Antibody replacements at the C-terminal end of a phage protein

The target, a phage protein or possibly one domain of it, has the sequence: MKSIEEYYAIARVLFLEAHPEIKTGIAQLTDADAAKLGMTLSQLQDMQTDRAYAAFTREKKLDGMLFAIQLAEPDKAVAAEAIEAYLRQHATALGMTWEEFCIKNEL

The starting binder is an antibody Fv: VH: EVQLVESGGGLVQPGGSLRLSCSASGFTFSTNSMHWVRQVPGKGLVWISFTTSSGSIIAYADSVRGRFIISRDNAKNTLYLEMNNLRGEDTAVYYCARTESGRDDWGQGTLVTVSS VL: DIQLTQSPDSLAVSLGERATINCKSSQSVLNEKYKLNLLNWYQQRPGQPPRLLIHWASYRASGVPDRFSGSGFGTDFTLTITSLQAEDVAIYYCQQYKRFPRTFGQGTKLEIK

Folding the sequences together gives this model.
Amino acid sequence: MKSIEEYYAIARVLFLEAHPEIKTGIAQLTDADAAKLGMTLSQLQDMQTDRAYAAFTREKKLDGMLFAIQLAEPDKAVAAEAIEAYLRQHATALGMTWEEFCIKNEL
Amino acid sequence: EVQLVESGGGLVQPGGSLRLSCSASGFTFSTNSMHWVRQVPGKGLVWISFTTSSGSIIAYADSVRGRFIISRDNAKNTLYLEMNNLRGEDTAVYYCARTESGRDDWGQGTLVTVSS
Amino acid sequence: DIQLTQSPDSLAVSLGERATINCKSSQSVLNEKYKLNLLNWYQQRPGQPPRLLIHWASYRASGVPDRFSGSGFGTDFTLTITSLQAEDVAIYYCQQYKRFPRTFGQGTKLEIK
């Protein structure tokens, strides 16, 4: 099972592969574009990738990290463990037991 | 290893009462919601009742509401089903089960026969 | 109440072949917040208690062989068993927990042809 950061890194790549129009738009960014914003080209490309991913998941009403696990983990049993671990971290952050969290979120 | 063991089944006349027990081991019983599910021999599964770990939320199937009482004793790791005013249609194997994401554990079941 | 209707009621499949079981829900079982389908698949072998195979419609439970898979979304779900084995002779149930009362499909009996 990977960390949520590792899953997101993989999911970003797979997201761009699935959206060639977005991938192409990011690939057309230049050093001059980045310099106007005080960044490197790599920094600008990463920022625009993160923005595109966030916009996509917001439009589809998806939890961005949960979707990242679903996209990045091909083994459904491992994906289930990772999704549960992610959701349990949310329950802990809210000061809830797992049971209370599941009831409140209709899980 | 998770184990759920039902007991208390048997033969009873219509209108009678039974109390089923489910002893739990191999997991933290006091933090898990629990269910009763029954199965008429040769028929499908029917959900009966649910209780949260604290007993704060309890639900029943309409067919048993007002006759069956689910309860638990977390100190004894035991789930209970008090069955009153039993009817012929209550004849079934009764399973206890725990709900947890990705894992439902079931006992072997205990047979209740309601016969005149 | 949410009704679950399975098809077929029974099916016979040769060893090593593929079995497909469908489950239709009268209402969506989707958790809208997390986009998880609150639908389980259970196996019940003769004389045994039920065993969880699939949860959230498509996620294998711990210890379940990878020849079992689930798919579907909202109201339409499928359990697929590839490379059928003799021990797969059982009754299969779908079950929803989106709403109380929790409900099961009527069951699908799987036999070896």

The site is a largely helical surface that includes the target's C-terminal tail. L66, I83, L87, F101, I103 and the terminal L107 offer nonpolar surface, while E84, E99 and E106 supply negative charge. Antibody residues carry H: or L: for the heavy or light chain and are numbered sequentially along each; unprefixed residues belong to the target. Every structure and outcome here comes from computation, with nothing measured. Each design is built from, and compared with, the best so far, called the working design.

We begin with L:N31L in CDR-L1, where the asparagine hydrogen-bonds to the backbone of N105 and E106 and rests against L107. The design comes out far behind in the prediction. No reliable binding arrangement emerges. Leucine is similar in size but cannot make those hydrogen bonds, which probably help hold the tail.

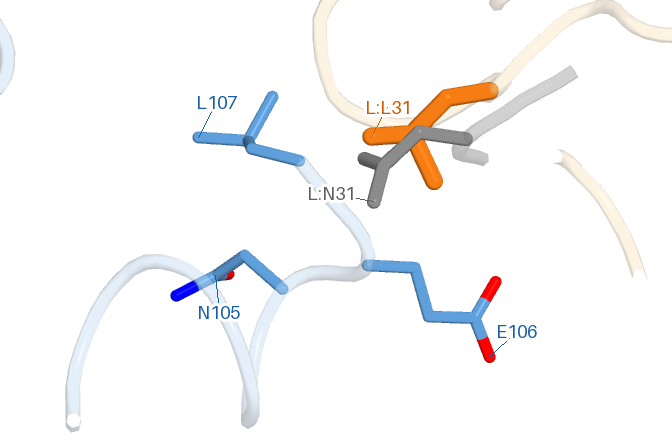
L:N31L beside N105, E106 and L107, with the old side chain gray, the new one orange and target residues blue. Each close-up shows one of several predicted models, with close polar atoms joined by dashes; the discussion ignores those that don't recur across predictions.

L:Y34M replaces a tyrosine in the same loop that nestles among L66, L87, F101, N105 and L107. This is expected to hurt. Methionine reaches the same residues, though L:Y59 loses its hydrogen bond to Q70. A flexible chain may fill this hollow less well than a flat ring.

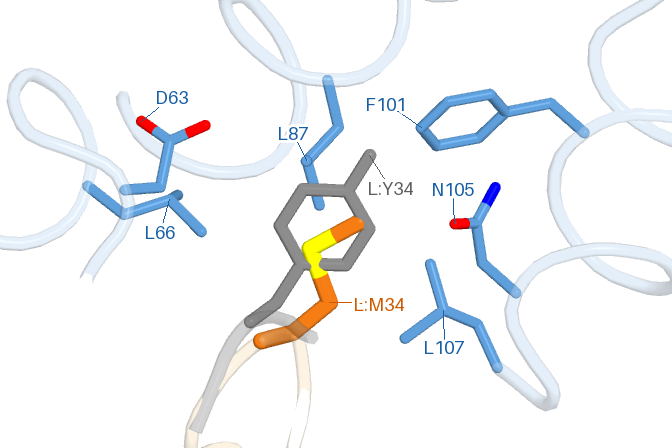
L:Y34M with D63, L66, L87, F101, N105 and L107.

L:Y34V puts a small, branched side chain in place of that same nestled ring. The prediction places it far behind, with no dependable model of the complex. Valine is presumably too short to span the hollow.

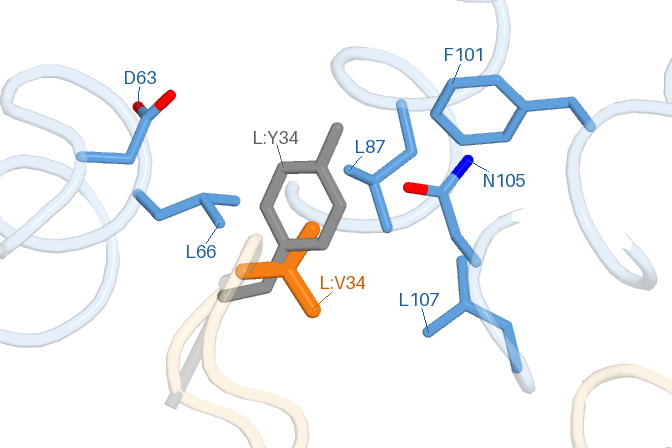
L:Y34V with D63, L66, L87, F101, N105 and L107.

L:N31K/L:K98R changes both the asparagine on the tail's backbone and a CDR-L3 lysine that forms a salt bridge with E106. The pair is expected to hurt badly. The antibody's placement becomes uncertain, and this design cannot tell us how the blame divides.

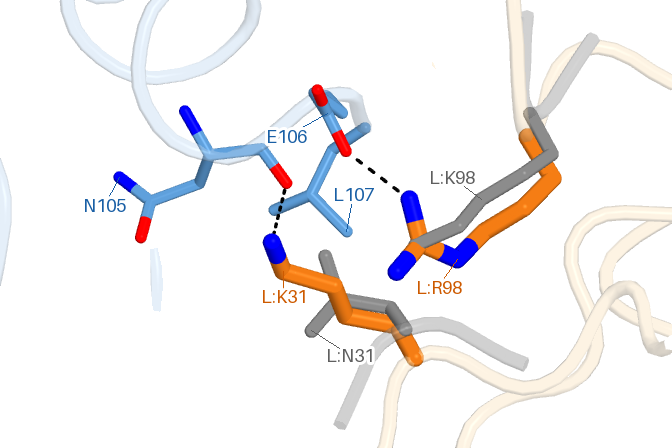
L:N31K/L:K98R near N105, E106 and L107.

H:S33H/L:N31E pairs a change at that asparagine with one at a CDR-H1 serine that hydrogen-bonds to E99. It falls far behind in the prediction, without a trustworthy docking. Histidine could crowd E99, and glutamate could be repelled by the acidic tail; either might suffice.

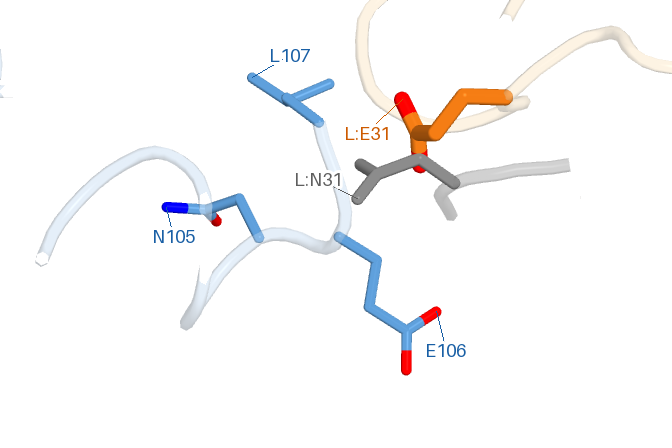
L:N31E, one of the two replacements, near N105, E106 and L107.

H:G102M adds a side chain in CDR-H3, where glycine makes no consistent contact with the target. This is expected to help, and it becomes the working design. Methionine lies against A80 and E84, and H:S33 gains a backbone hydrogen bond to E99. The likely benefit is coverage of unused helix surface, since alanine's methyl and glutamate's aliphatic stem can both support a nonpolar partner.

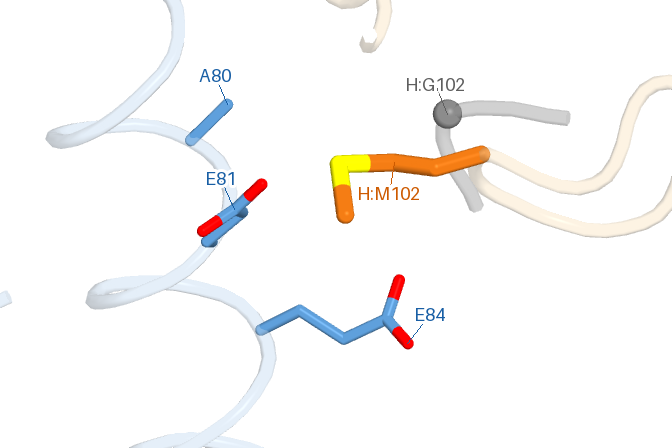
H:G102M beside A80, E81 and E84.

L:L38I rearranges the branching of a CDR-L1 leucine that touches L107. The design comes out ahead in the prediction and is carried forward. Isoleucine still touches L107, while H:M102 now reaches E81 and L:R99 forms a salt bridge with E106. Meanwhile H:S101 leaves W98, and L:R60 loses its salt bridge with D75 and its packing against A77. The new shape may seat the antibody a little differently, favoring the tail.

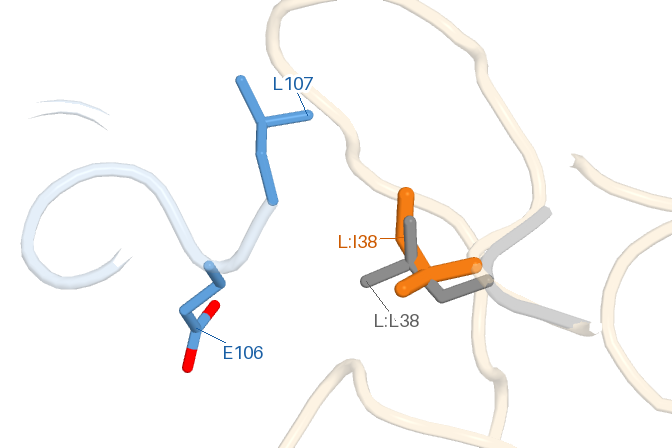
L:L38I next to E106 and L107.

L:Y34F removes the hydroxyl from the tyrosine, which in the current working design hydrogen-bonds to H90 while contacting L66, L87, F101 and L107. It is expected to hurt. Phenylalanine keeps those nonpolar contacts and touches N105, but cannot bond to H90. Taken with methionine and valine, this suggests the hollow suits a full ring with a polar tip.

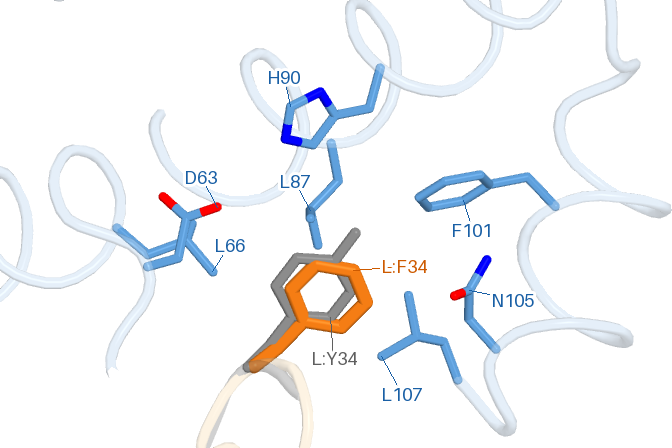
L:Y34F with D63, L66, L87, H90, F101, N105 and L107.

L:K98R now appears alone, replacing the lysine paired with E106. It lands far behind in the prediction. Arginine keeps the salt bridge and also packs against E106, while L:W56 loses touch with A80. These contacts hardly explain so large a drop. The result does mean that the earlier double replacement cannot be pinned on L:N31K.

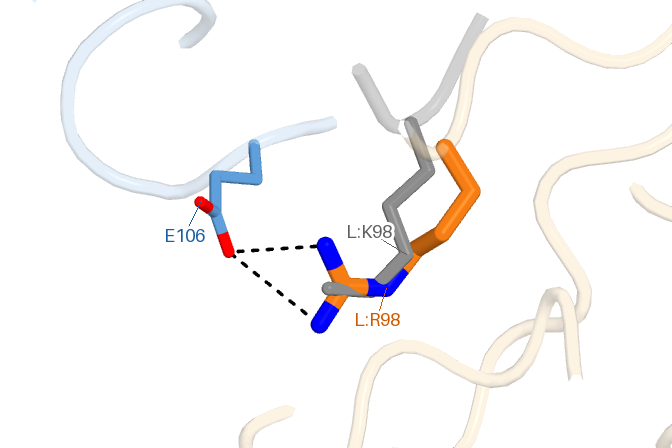
L:K98R beside E106.

H:E100Q/L:R99S neutralizes a CDR-H3 glutamate, by now without a stable target contact, and removes the CDR-L3 arginine that pairs with E106. The combination is expected to hurt. Glutamine settles against E99, but serine makes no lasting contact. The lost salt bridge is a plausible cost, though neither replacement is tested alone.

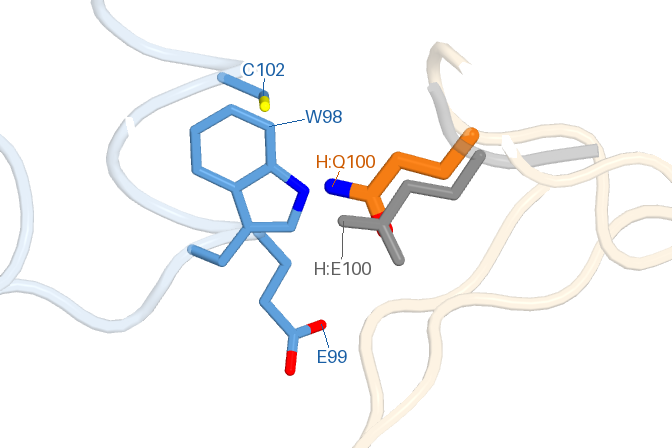
H:E100Q, one of the two replacements, near W98, E99 and C102.

H:S101V replaces a CDR-H3 serine that hydrogen-bonds to E84. The prediction puts it behind the working design. Valine leans on W98 instead, a nonpolar contact that apparently does not repay the loss of a hydroxyl partner for the carboxylate.

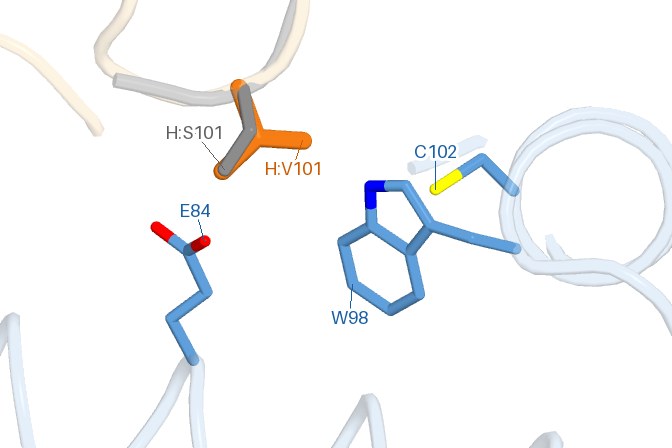
H:S101V with E84, W98 and C102.

H:N32F/H:E100D enlarges a CDR-H1 asparagine that only grazes E99 and shortens the unengaged glutamate. This is expected to hurt. Phenylalanine still just brushes E99, aspartate finds no regular partner, and L:W56 gains contact with E84. The contacts offer no clear reason for the decline.

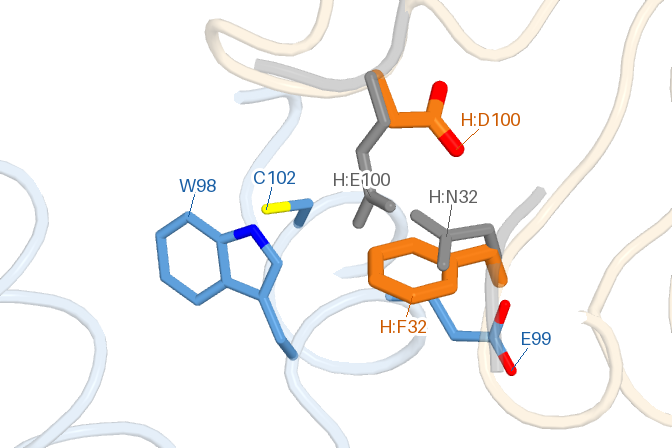
H:N32F/H:E100D near W98, E99 and C102.

L:N31Q/L:R60G lengthens the amide on the tail's backbone and removes a CDR-L2 arginine that now only skims K76 and A77. The pair comes out ahead in the prediction and becomes the working design. Glutamine keeps the hydrogen bond to the N105 backbone and the contact with L107, giving up the bond to E106, against which L:K98 now packs. Glycine remains at the fringe. Unlike leucine, lysine or glutamate, glutamine preserves a neutral amide, which may be why it is tolerated. Removing a positive charge near K76 could also help, and the credit cannot be divided.

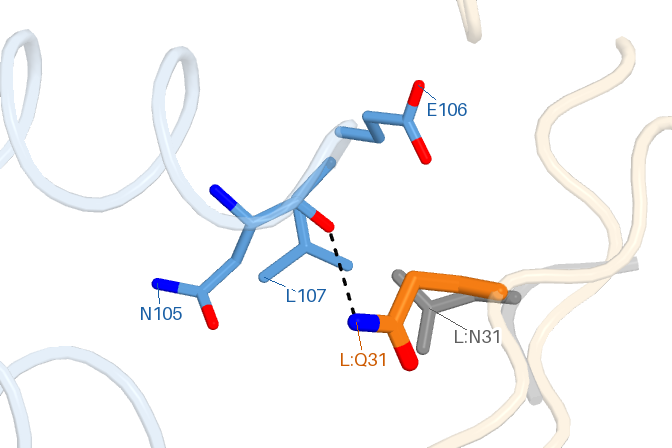
L:N31Q, one of the two replacements, beside N105, E106 and L107.

H:S53A/L:L36R changes a CDR-H2 serine that holds E99 through both side-chain and backbone hydrogen bonds, along with a CDR-L1 leucine resting on L66. It is expected to hurt severely. No convincing complex is predicted. Alanine lacks the hydroxyl, and arginine brings bulk and charge to a nonpolar patch, so both are suspects.

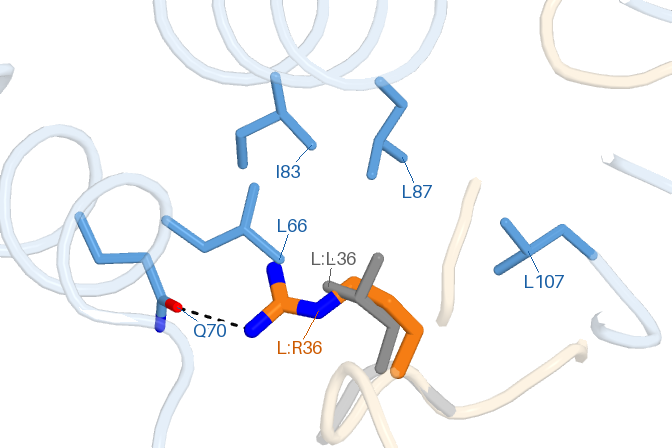
L:L36R, one of the two replacements, with L66, Q70, I83, L87 and L107.

H:S53N swaps that same E99-binding serine for a larger polar residue. The design comes out behind in the prediction. Asparagine scarcely reaches E99 and the hydrogen bonds are gone, suggesting that serine's compact geometry matters as well as its polarity.

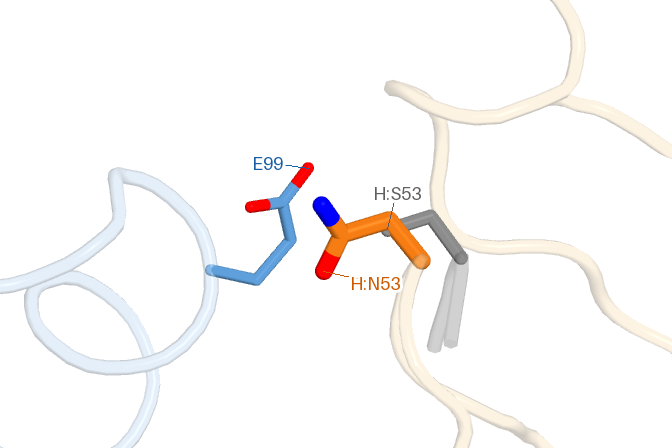
H:S53N beside E99.

The best design overall is therefore H:G102M/L:N31Q/L:L38I/L:R60G, which is far ahead of the start in the prediction and has a confidently modelled interface.

Its sequence is: VH: EVQLVESGGGLVQPGGSLRLSCSASGFTFSTNSMHWVRQVPGKGLVWISFTTSSGSIIAYADSVRGRFIISRDNAKNTLYLEMNNLRGEDTAVYYCARTESMRDDWGQGTLVTVSS VL: DIQLTQSPDSLAVSLGERATINCKSSQSVLQEKYKLNILNWYQQRPGQPPRLLIHWASYGASGVPDRFSGSGFGTDFTLTITSLQAEDVAIYYCQQYKRFPRTFGQGTKLEIK

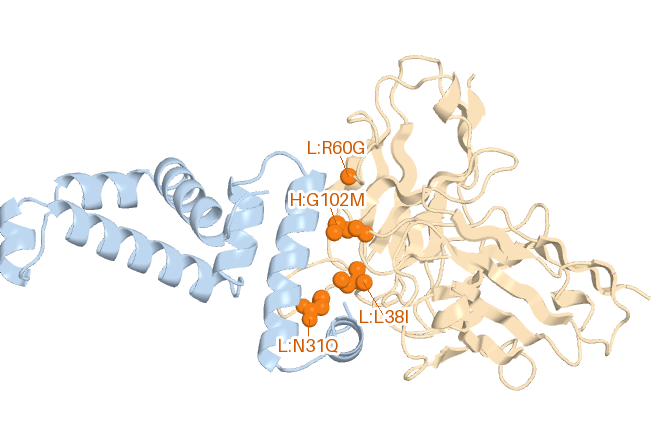
The final complex, with the target pale blue, the binder pale orange and side chains that differ from the start as orange spheres.

For this target, the predictions favor a close fit around the C-terminal tail. They prefer tyrosine at L:34, filling the hollow by L66, L87 and F101 and bonding to H90, and a neutral amide at L:31 for the tail's backbone. L107 is met by L:Y97 and by L:38, where isoleucine outdoes leucine, and E106 by lysine at L:98 and arginine at L:99.

Along the helices, they favor small hydroxyl side chains facing the acids, with serines at H:33 and H:53 for E99 and at H:101 for E84, and methionine at H:102 covering A80, E81 and E84. Leucine at L:36 rests on L66. L:W56 and L:Y59 cover A80 and I83, H:F50 and H:I57 meet I103, and H:R103 pairs with E84, though these five positions are never varied.

The predictions argue against trading these hydrogen bonds for nonpolar contact, shrinking the tyrosine, or assuming that similar residues are interchangeable: arginine at L:98 and asparagine at H:53 both look conservative, and both are expected to hurt.